Mutational analysis of a minibinder against a restriction endonuclease S subunit

The target was subunit S of a type I restriction endonuclease from Helicobacter pylori, or possibly one domain of it.

Target sequence: MKRMDAFTTPLPKAWQRVRLGDIANYLTSNLSAEQITQQGKIKVYDVNNFIGYTNTTFISDKPYISIVKDGSVGRVRILPPKTNILSTMGALIANHKTTTEFLFYLLSNFDFKNFTSGSIIPHIYFKDYKEKTIFLPPLNEQIAIANILSGLDHEIISLKNKKRQFENIKKALNHDLMSAKIRVLKK

Starting sequence of the 64-residue binder: EEDEEDLEEAKKIILYALTNNGLVFPREYIKHKKVERLFKKIFDVLSYYFVYNKEKDYFEIVEK

Nothing was measured in the laboratory; all structures and all effects of mutation were computational predictions.

G22W+V45Y+E60Y was predicted to be highly unfavorable for binding relative to the starting design, which remained the parent sequence. Binder Val45, in the second helix, had rested against target Ile148, while loop residue Gly22 and strand residue Glu60 had only grazed target Phe135 and Thr9, respectively. The mutant could not be placed reliably on the target. The aromatic rings may have crowded the interface, but their effects could not be separated.

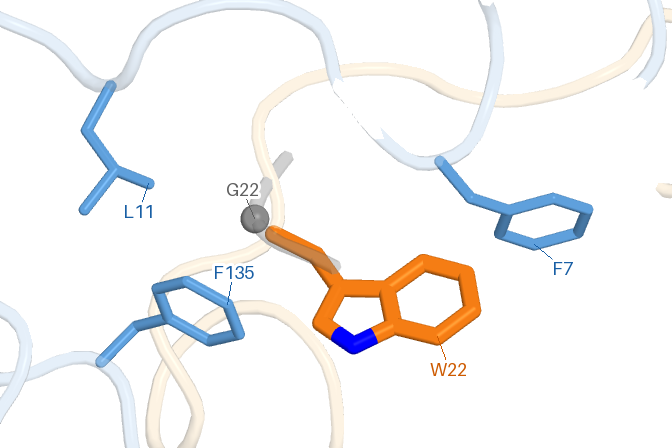
G22W overlaid on the parent pose near target Phe7, Leu11 and Phe135, with the old side chain in gray, the new one in orange and target residues in blue. Throughout, dashed lines are the polar contacts of just the one model drawn; the discussion ignores those that don't recur across predictions.

When L23G was put into the binder, predicted affinity fell sharply. This loop leucine had lain against target Trp15, and without it no dependable binding mode emerged. Glycine probably both removed nonpolar cover from the indole ring and loosened the loop.

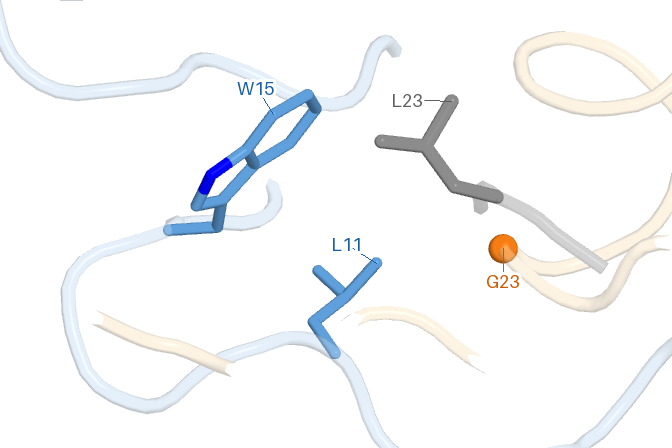
L23G overlaid on the parent pose, with target Leu11 and Trp15.

The prediction for L18V was weaker binding. In the binder's first helix, Leu18 had contacted target Trp15 and Phe102 and shared a main-chain hydrogen bond with target Phe135. The mutant's position was uncertain; in this parent sequence, the shorter valine may have fitted the aromatic patch less well.

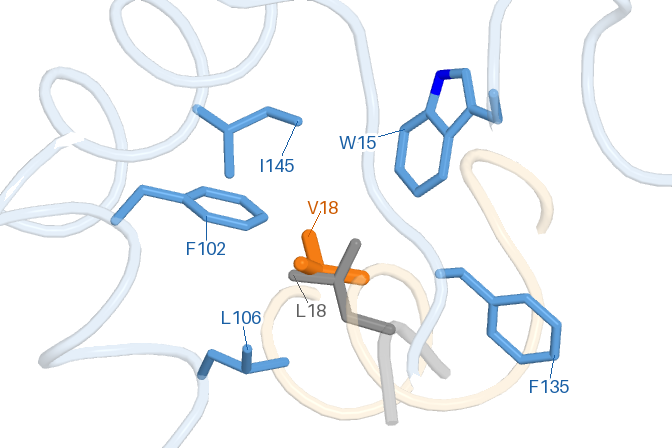
L18V among target Trp15, Phe102, Leu106, Phe135 and Ile145.

E4M was computed to be unfavorable for binding. Glu4, early in the binder's first helix, had leaned on target Ile156, Leu159 and Lys160 and formed a salt bridge with target Lys163. The mutant gave no reliable complex. Methionine can supply packing but no charge, suggesting that the ion pair mattered.

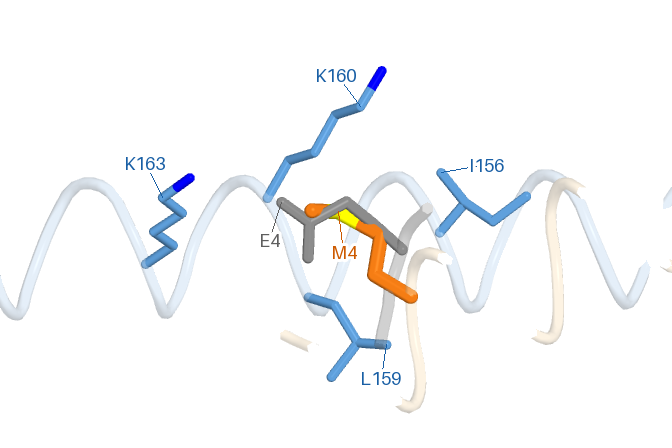
E4M beside target Ile156, Leu159, Lys160 and Lys163.

With E55F in the binder, modelled affinity dropped steeply. Glu55 sat in a binder loop with no persistent target contact, and the mutant could not be positioned with confidence, so the contacts did not explain the loss.

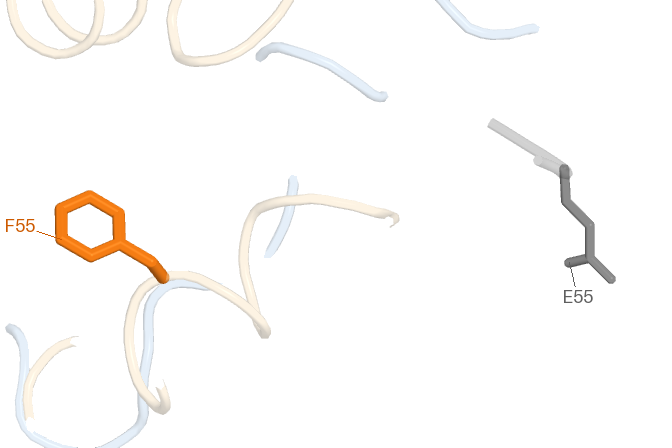
E55F overlaid on the parent pose, with no target residue near enough to draw.

A17D left predicted binding about the same and was not retained. Ala17, in the binder's first helix, had brushed target Phe135, whereas aspartate found no lasting partner. Elsewhere, binder Lys11 gained contact with target Leu152. Position 17 appeared to contribute little directly.

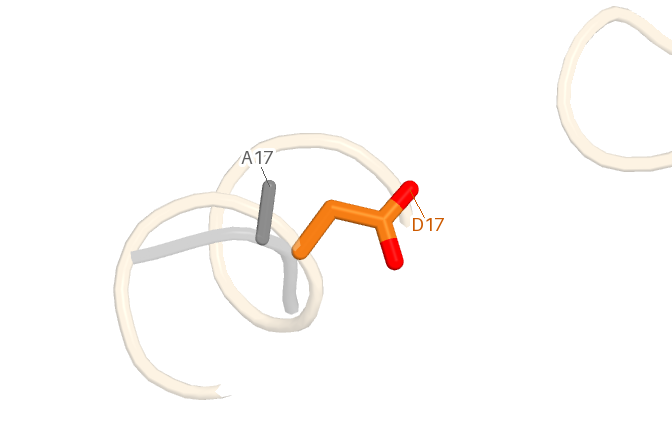
A17D, with no target residue within drawing distance.

Y48R was unfavorable for binding in the prediction. Tyr48, in the binder's first strand, had packed against target Pro12 and Glu141 and hydrogen-bonded to target Trp15 and Glu141. Although arginine could in principle pair with the glutamate, no well-defined complex resulted. The site seemed to prefer a flat ring bearing a hydroxyl to a flexible cation.

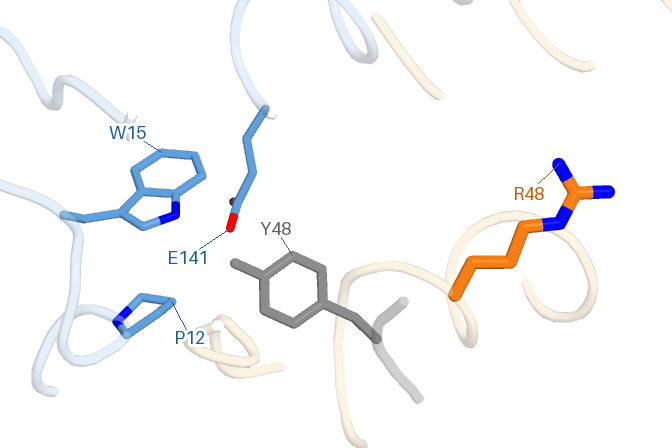
Y48R overlaid on the parent pose, with target Pro12, Trp15 and Glu141.

On introduction of L18I+I42V+Y48E, expected affinity fell greatly, and the binding mode became uncertain. The mutations altered binder Leu18 at target Trp15 and Phe102, shortened second-helix Ile42 at target Ile148, and replaced the tyrosine bonded to target Glu141. Repulsion between the two glutamates was plausible, although no single cause was isolated.

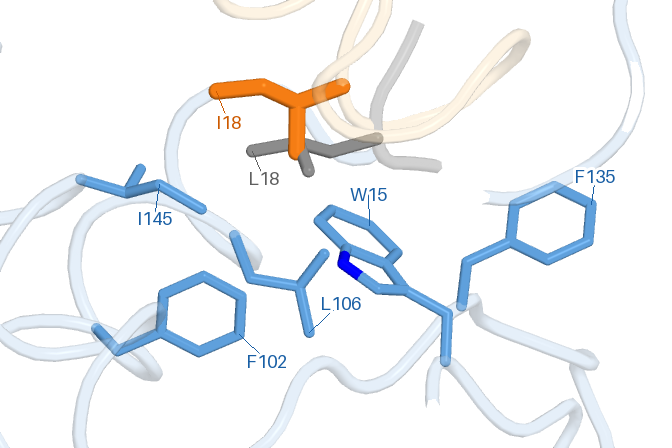
L18I with target Trp15, Phe102, Leu106, Phe135 and Ile145.

As modelled, N21L made binding weaker. Asn21, at the end of the binder's first helix, had made only marginal contact with target Ala6 and Phe135. The mutant lacked a trustworthy placement, and such faint contacts offered no clear explanation.

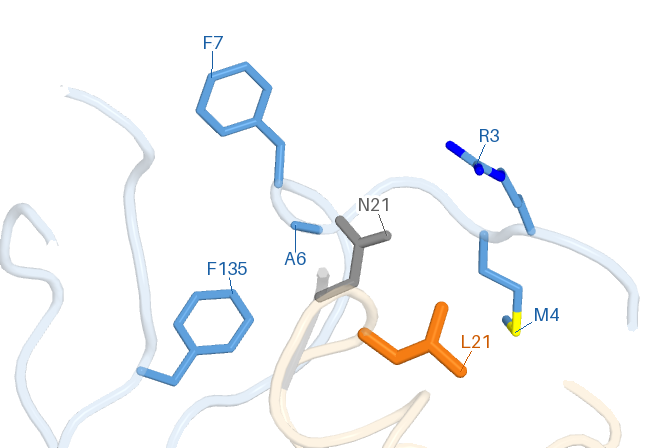
N21L near target Arg3, Met4, Ala6, Phe7 and Phe135.

Y16D was predicted to be favorable for binding and was adopted into the parent sequence. Tyr16, in the binder's first helix, had scarcely reached target Asn109, whereas aspartate formed a hydrogen bond with it. A compact carboxylate is a good acceptor for an amide and may have suited this polar spot better than the bulky ring.

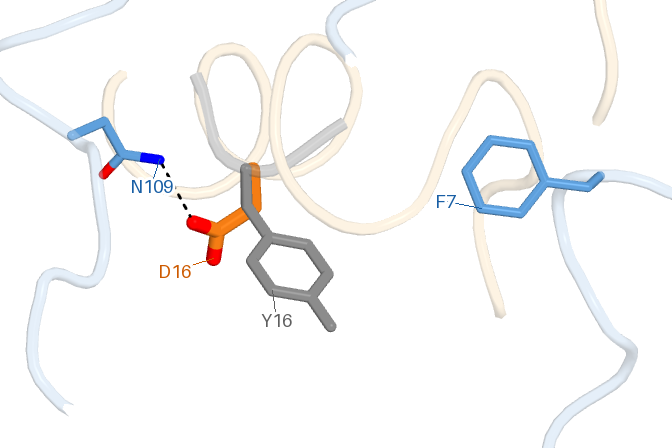
Y16D with target Phe7 and Asn109.

When L18V+L23G+I61A was put into this new parent sequence, computed affinity fell markedly. Binder Leu18 had contacted target Trp15 and Ile145, and binder Leu23 had covered target Leu11, Pro12 and Trp15; Ile61, in the binder's second strand, had no stable target partner. No reliable complex was obtained. The result echoed that of L23G alone, though the other mutations could have contributed.

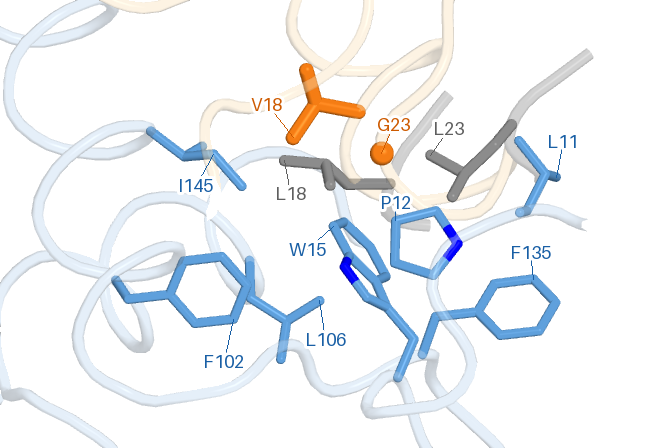
L18V and L23G with target residues including Leu11, Pro12, Trp15, Phe102 and Ile145.

According to the prediction, I14F+L15V+I61A made binding stronger, and all three mutations were carried forward. In the binder's first helix, Ile14 had only skimmed target Leu149, whereas Phe14 packed against both Ile145 and Leu149. Binder Val15 kept the leucine's contacts with target Asn109 and Leu149 but lost target Tyr105 and a backbone hydrogen bond to Asn109. Binder Ala61 remained without a steady contact.

Elsewhere, binder Leu18 regained target Phe102, binder Leu23 left target Leu11, and binder Asp16 and Thr19 lost hydrogen bonds to target Asn109. Better nonpolar packing may have outweighed the polar losses, but the gain could be assigned only to the combination.

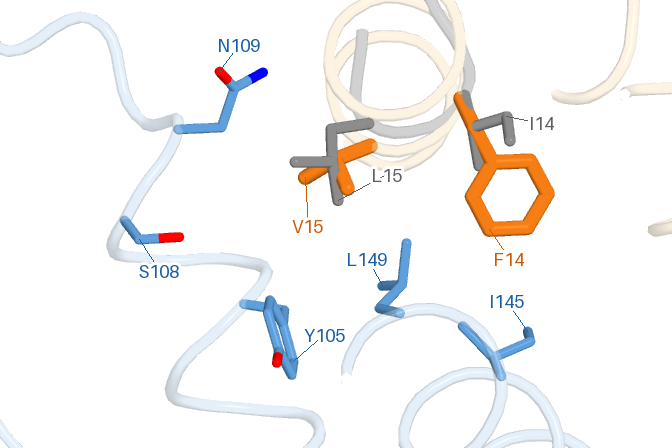
L15V and I14F beside target Tyr105, Ser108, Asn109, Ile145 and Leu149.

D16L+V24L+Y48K was modelled as strongly unfavorable for binding. Binder Asp16 had touched target Met1, loop residue Val24 had lain against target Met4 and Thr9, and binder Tyr48 had held its hydrogen bonds to target Trp15 and Glu141. The mutant's placement was unresolved. Loss of the tyrosine was a likely contributor, given Y48R, but was not separable here.

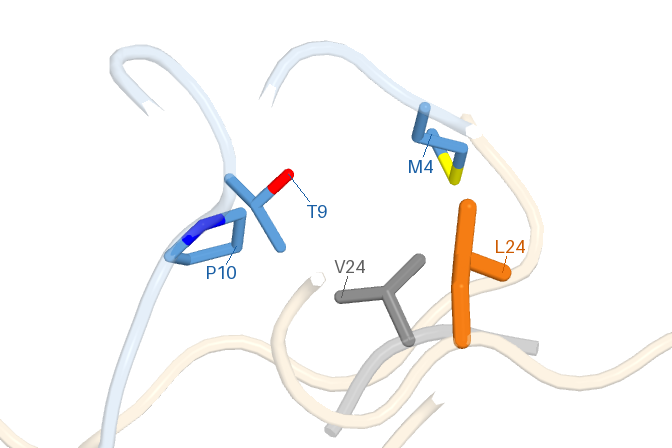
V24L overlaid on the parent pose, with target Met4, Thr9 and Pro10.

With E8M in the binder, predicted affinity roughly held, and the parent sequence was kept. Methionine preserved this first-helix position's contact with target Ile156 but gave up the salt bridge to target Lys160. That ion pair therefore seemed more dispensable than the one made by binder Glu4.

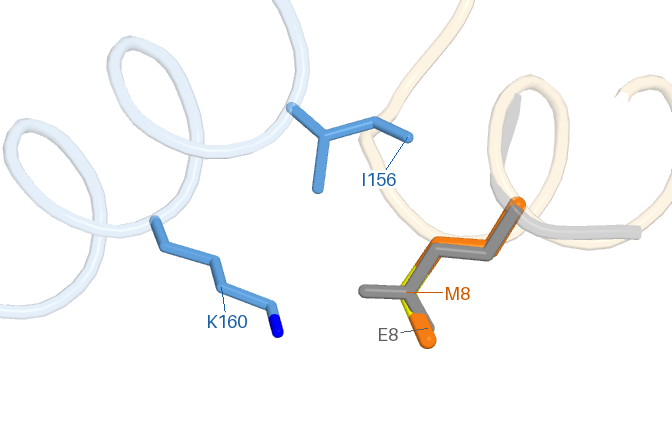
E8M with target Ile156 and Lys160.

The prediction for D16E+V24A+P26D was much weaker binding. All three binder residues had touched the target's N-terminal segment: Asp16 at Met1, and the loop residues Val24 at Met4 and Thr9 and Pro26 at Met4. The mutant had no dependable binding mode. Trimming the valine and exchanging rigid proline for a charge may have cost nonpolar contact and loop shape, though neither was tested alone.

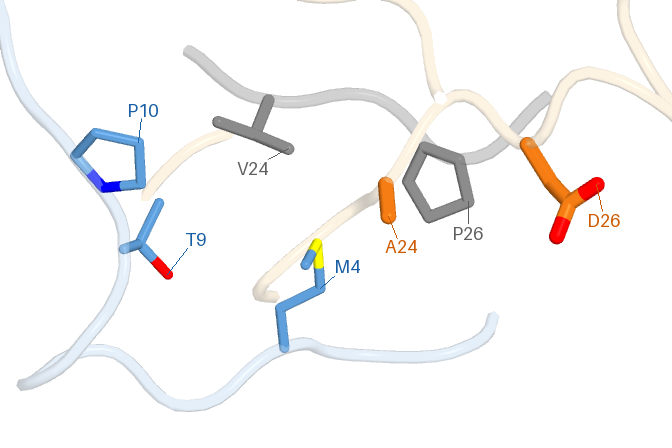
V24A and P26D overlaid on the parent pose, with target Met4, Thr9 and Pro10.

L18V, tried on the current parent sequence, was predicted to be highly favorable for binding and was retained. Binder Val18 kept contact with target Trp15 but not Phe102, and the main-chain hydrogen bond to target Phe135 passed from binder position 18 to Thr19. Binder Leu7 gained target Leu152, while binder Phe14 lost its packing against target Ile145 and Leu149. Binder Glu8 lost its salt bridge to target Lys160 and lay near the like-charged target Asp153.

The same mutation had weakened predicted binding in the starting design, so its effect depended on the mutations acquired since. The smaller side chain may have let the remodelled helix settle differently, although the contacts did not account for the size of the gain.

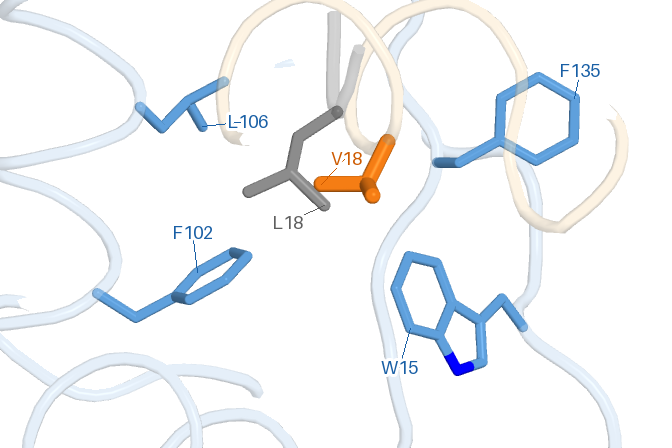
L18V with target Trp15, Phe102, Leu106 and Phe135.

When E8W+K11H+N21M was introduced, expected affinity fell sharply. In the binder's first helix, Glu8 had contacted target Ile156, Asn21 had grazed target Phe135, and Lys11 had stretched across target Leu149 and Leu152 to pair with target Asp153. The mutant could not be placed reliably. Histidine, shorter and mostly uncharged, probably could not replace the lysine, but the other two mutations may also have been costly.

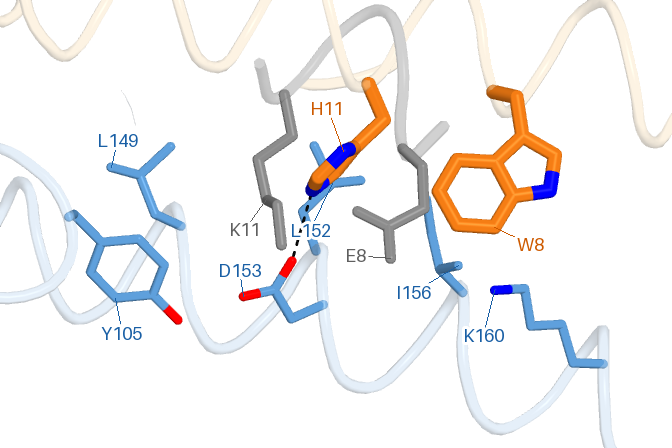
K11H and E8W among target Tyr105, Leu149, Leu152, Asp153, Ile156 and Lys160.

The best design overall carried I14F+L15V+Y16D+L18V+I61A. Its interface was modelled with confidence, and it was predicted to bind far better than the starting design.

Final sequence: EEDEEDLEEAKKIFVDAVTNNGLVFPREYIKHKKVERLFKKIFDVLSYYFVYNKEKDYFEAVEK

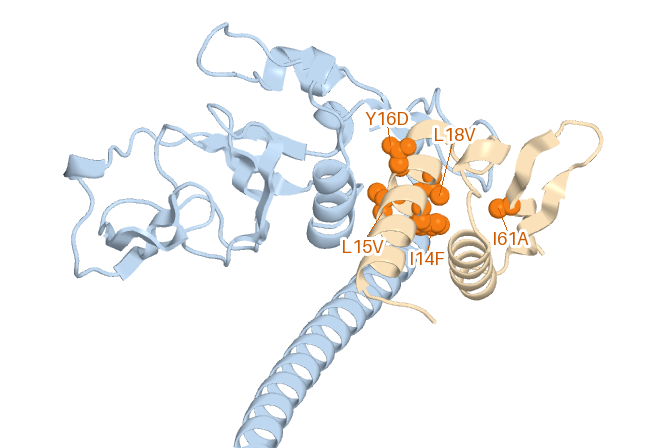
The final complex, with the target in pale blue, the binder in pale orange and side chains that differ from the start as orange spheres.

Taken together, the predictions favored a binder that laid aliphatic side chains along the target helix spanning Glu141 to Lys163: binder Leu7 and Leu38 at target Leu152, Ile42 and Val45 at target Ile148, and Leu46 at target Ile145. They favored complementary charges beside this strip, with binder Glu4 facing target Lys163 and binder Lys11 facing target Asp153, and a tyrosine at binder position 48 to hydrogen-bond with target Glu141. Target Trp15 was best served by binder Leu23 and Val18, with the Thr19 backbone bonded to target Phe135, but valine was preferred only once the binder also carried Phe14, Val15, Asp16 and Ala61.

The predictions disfavored glycine at binder position 23, methionine at 4, leucine at 21, phenylalanine at 55 and every mutant with a charge at 48, whereas positions 8 and 17 each tolerated a change.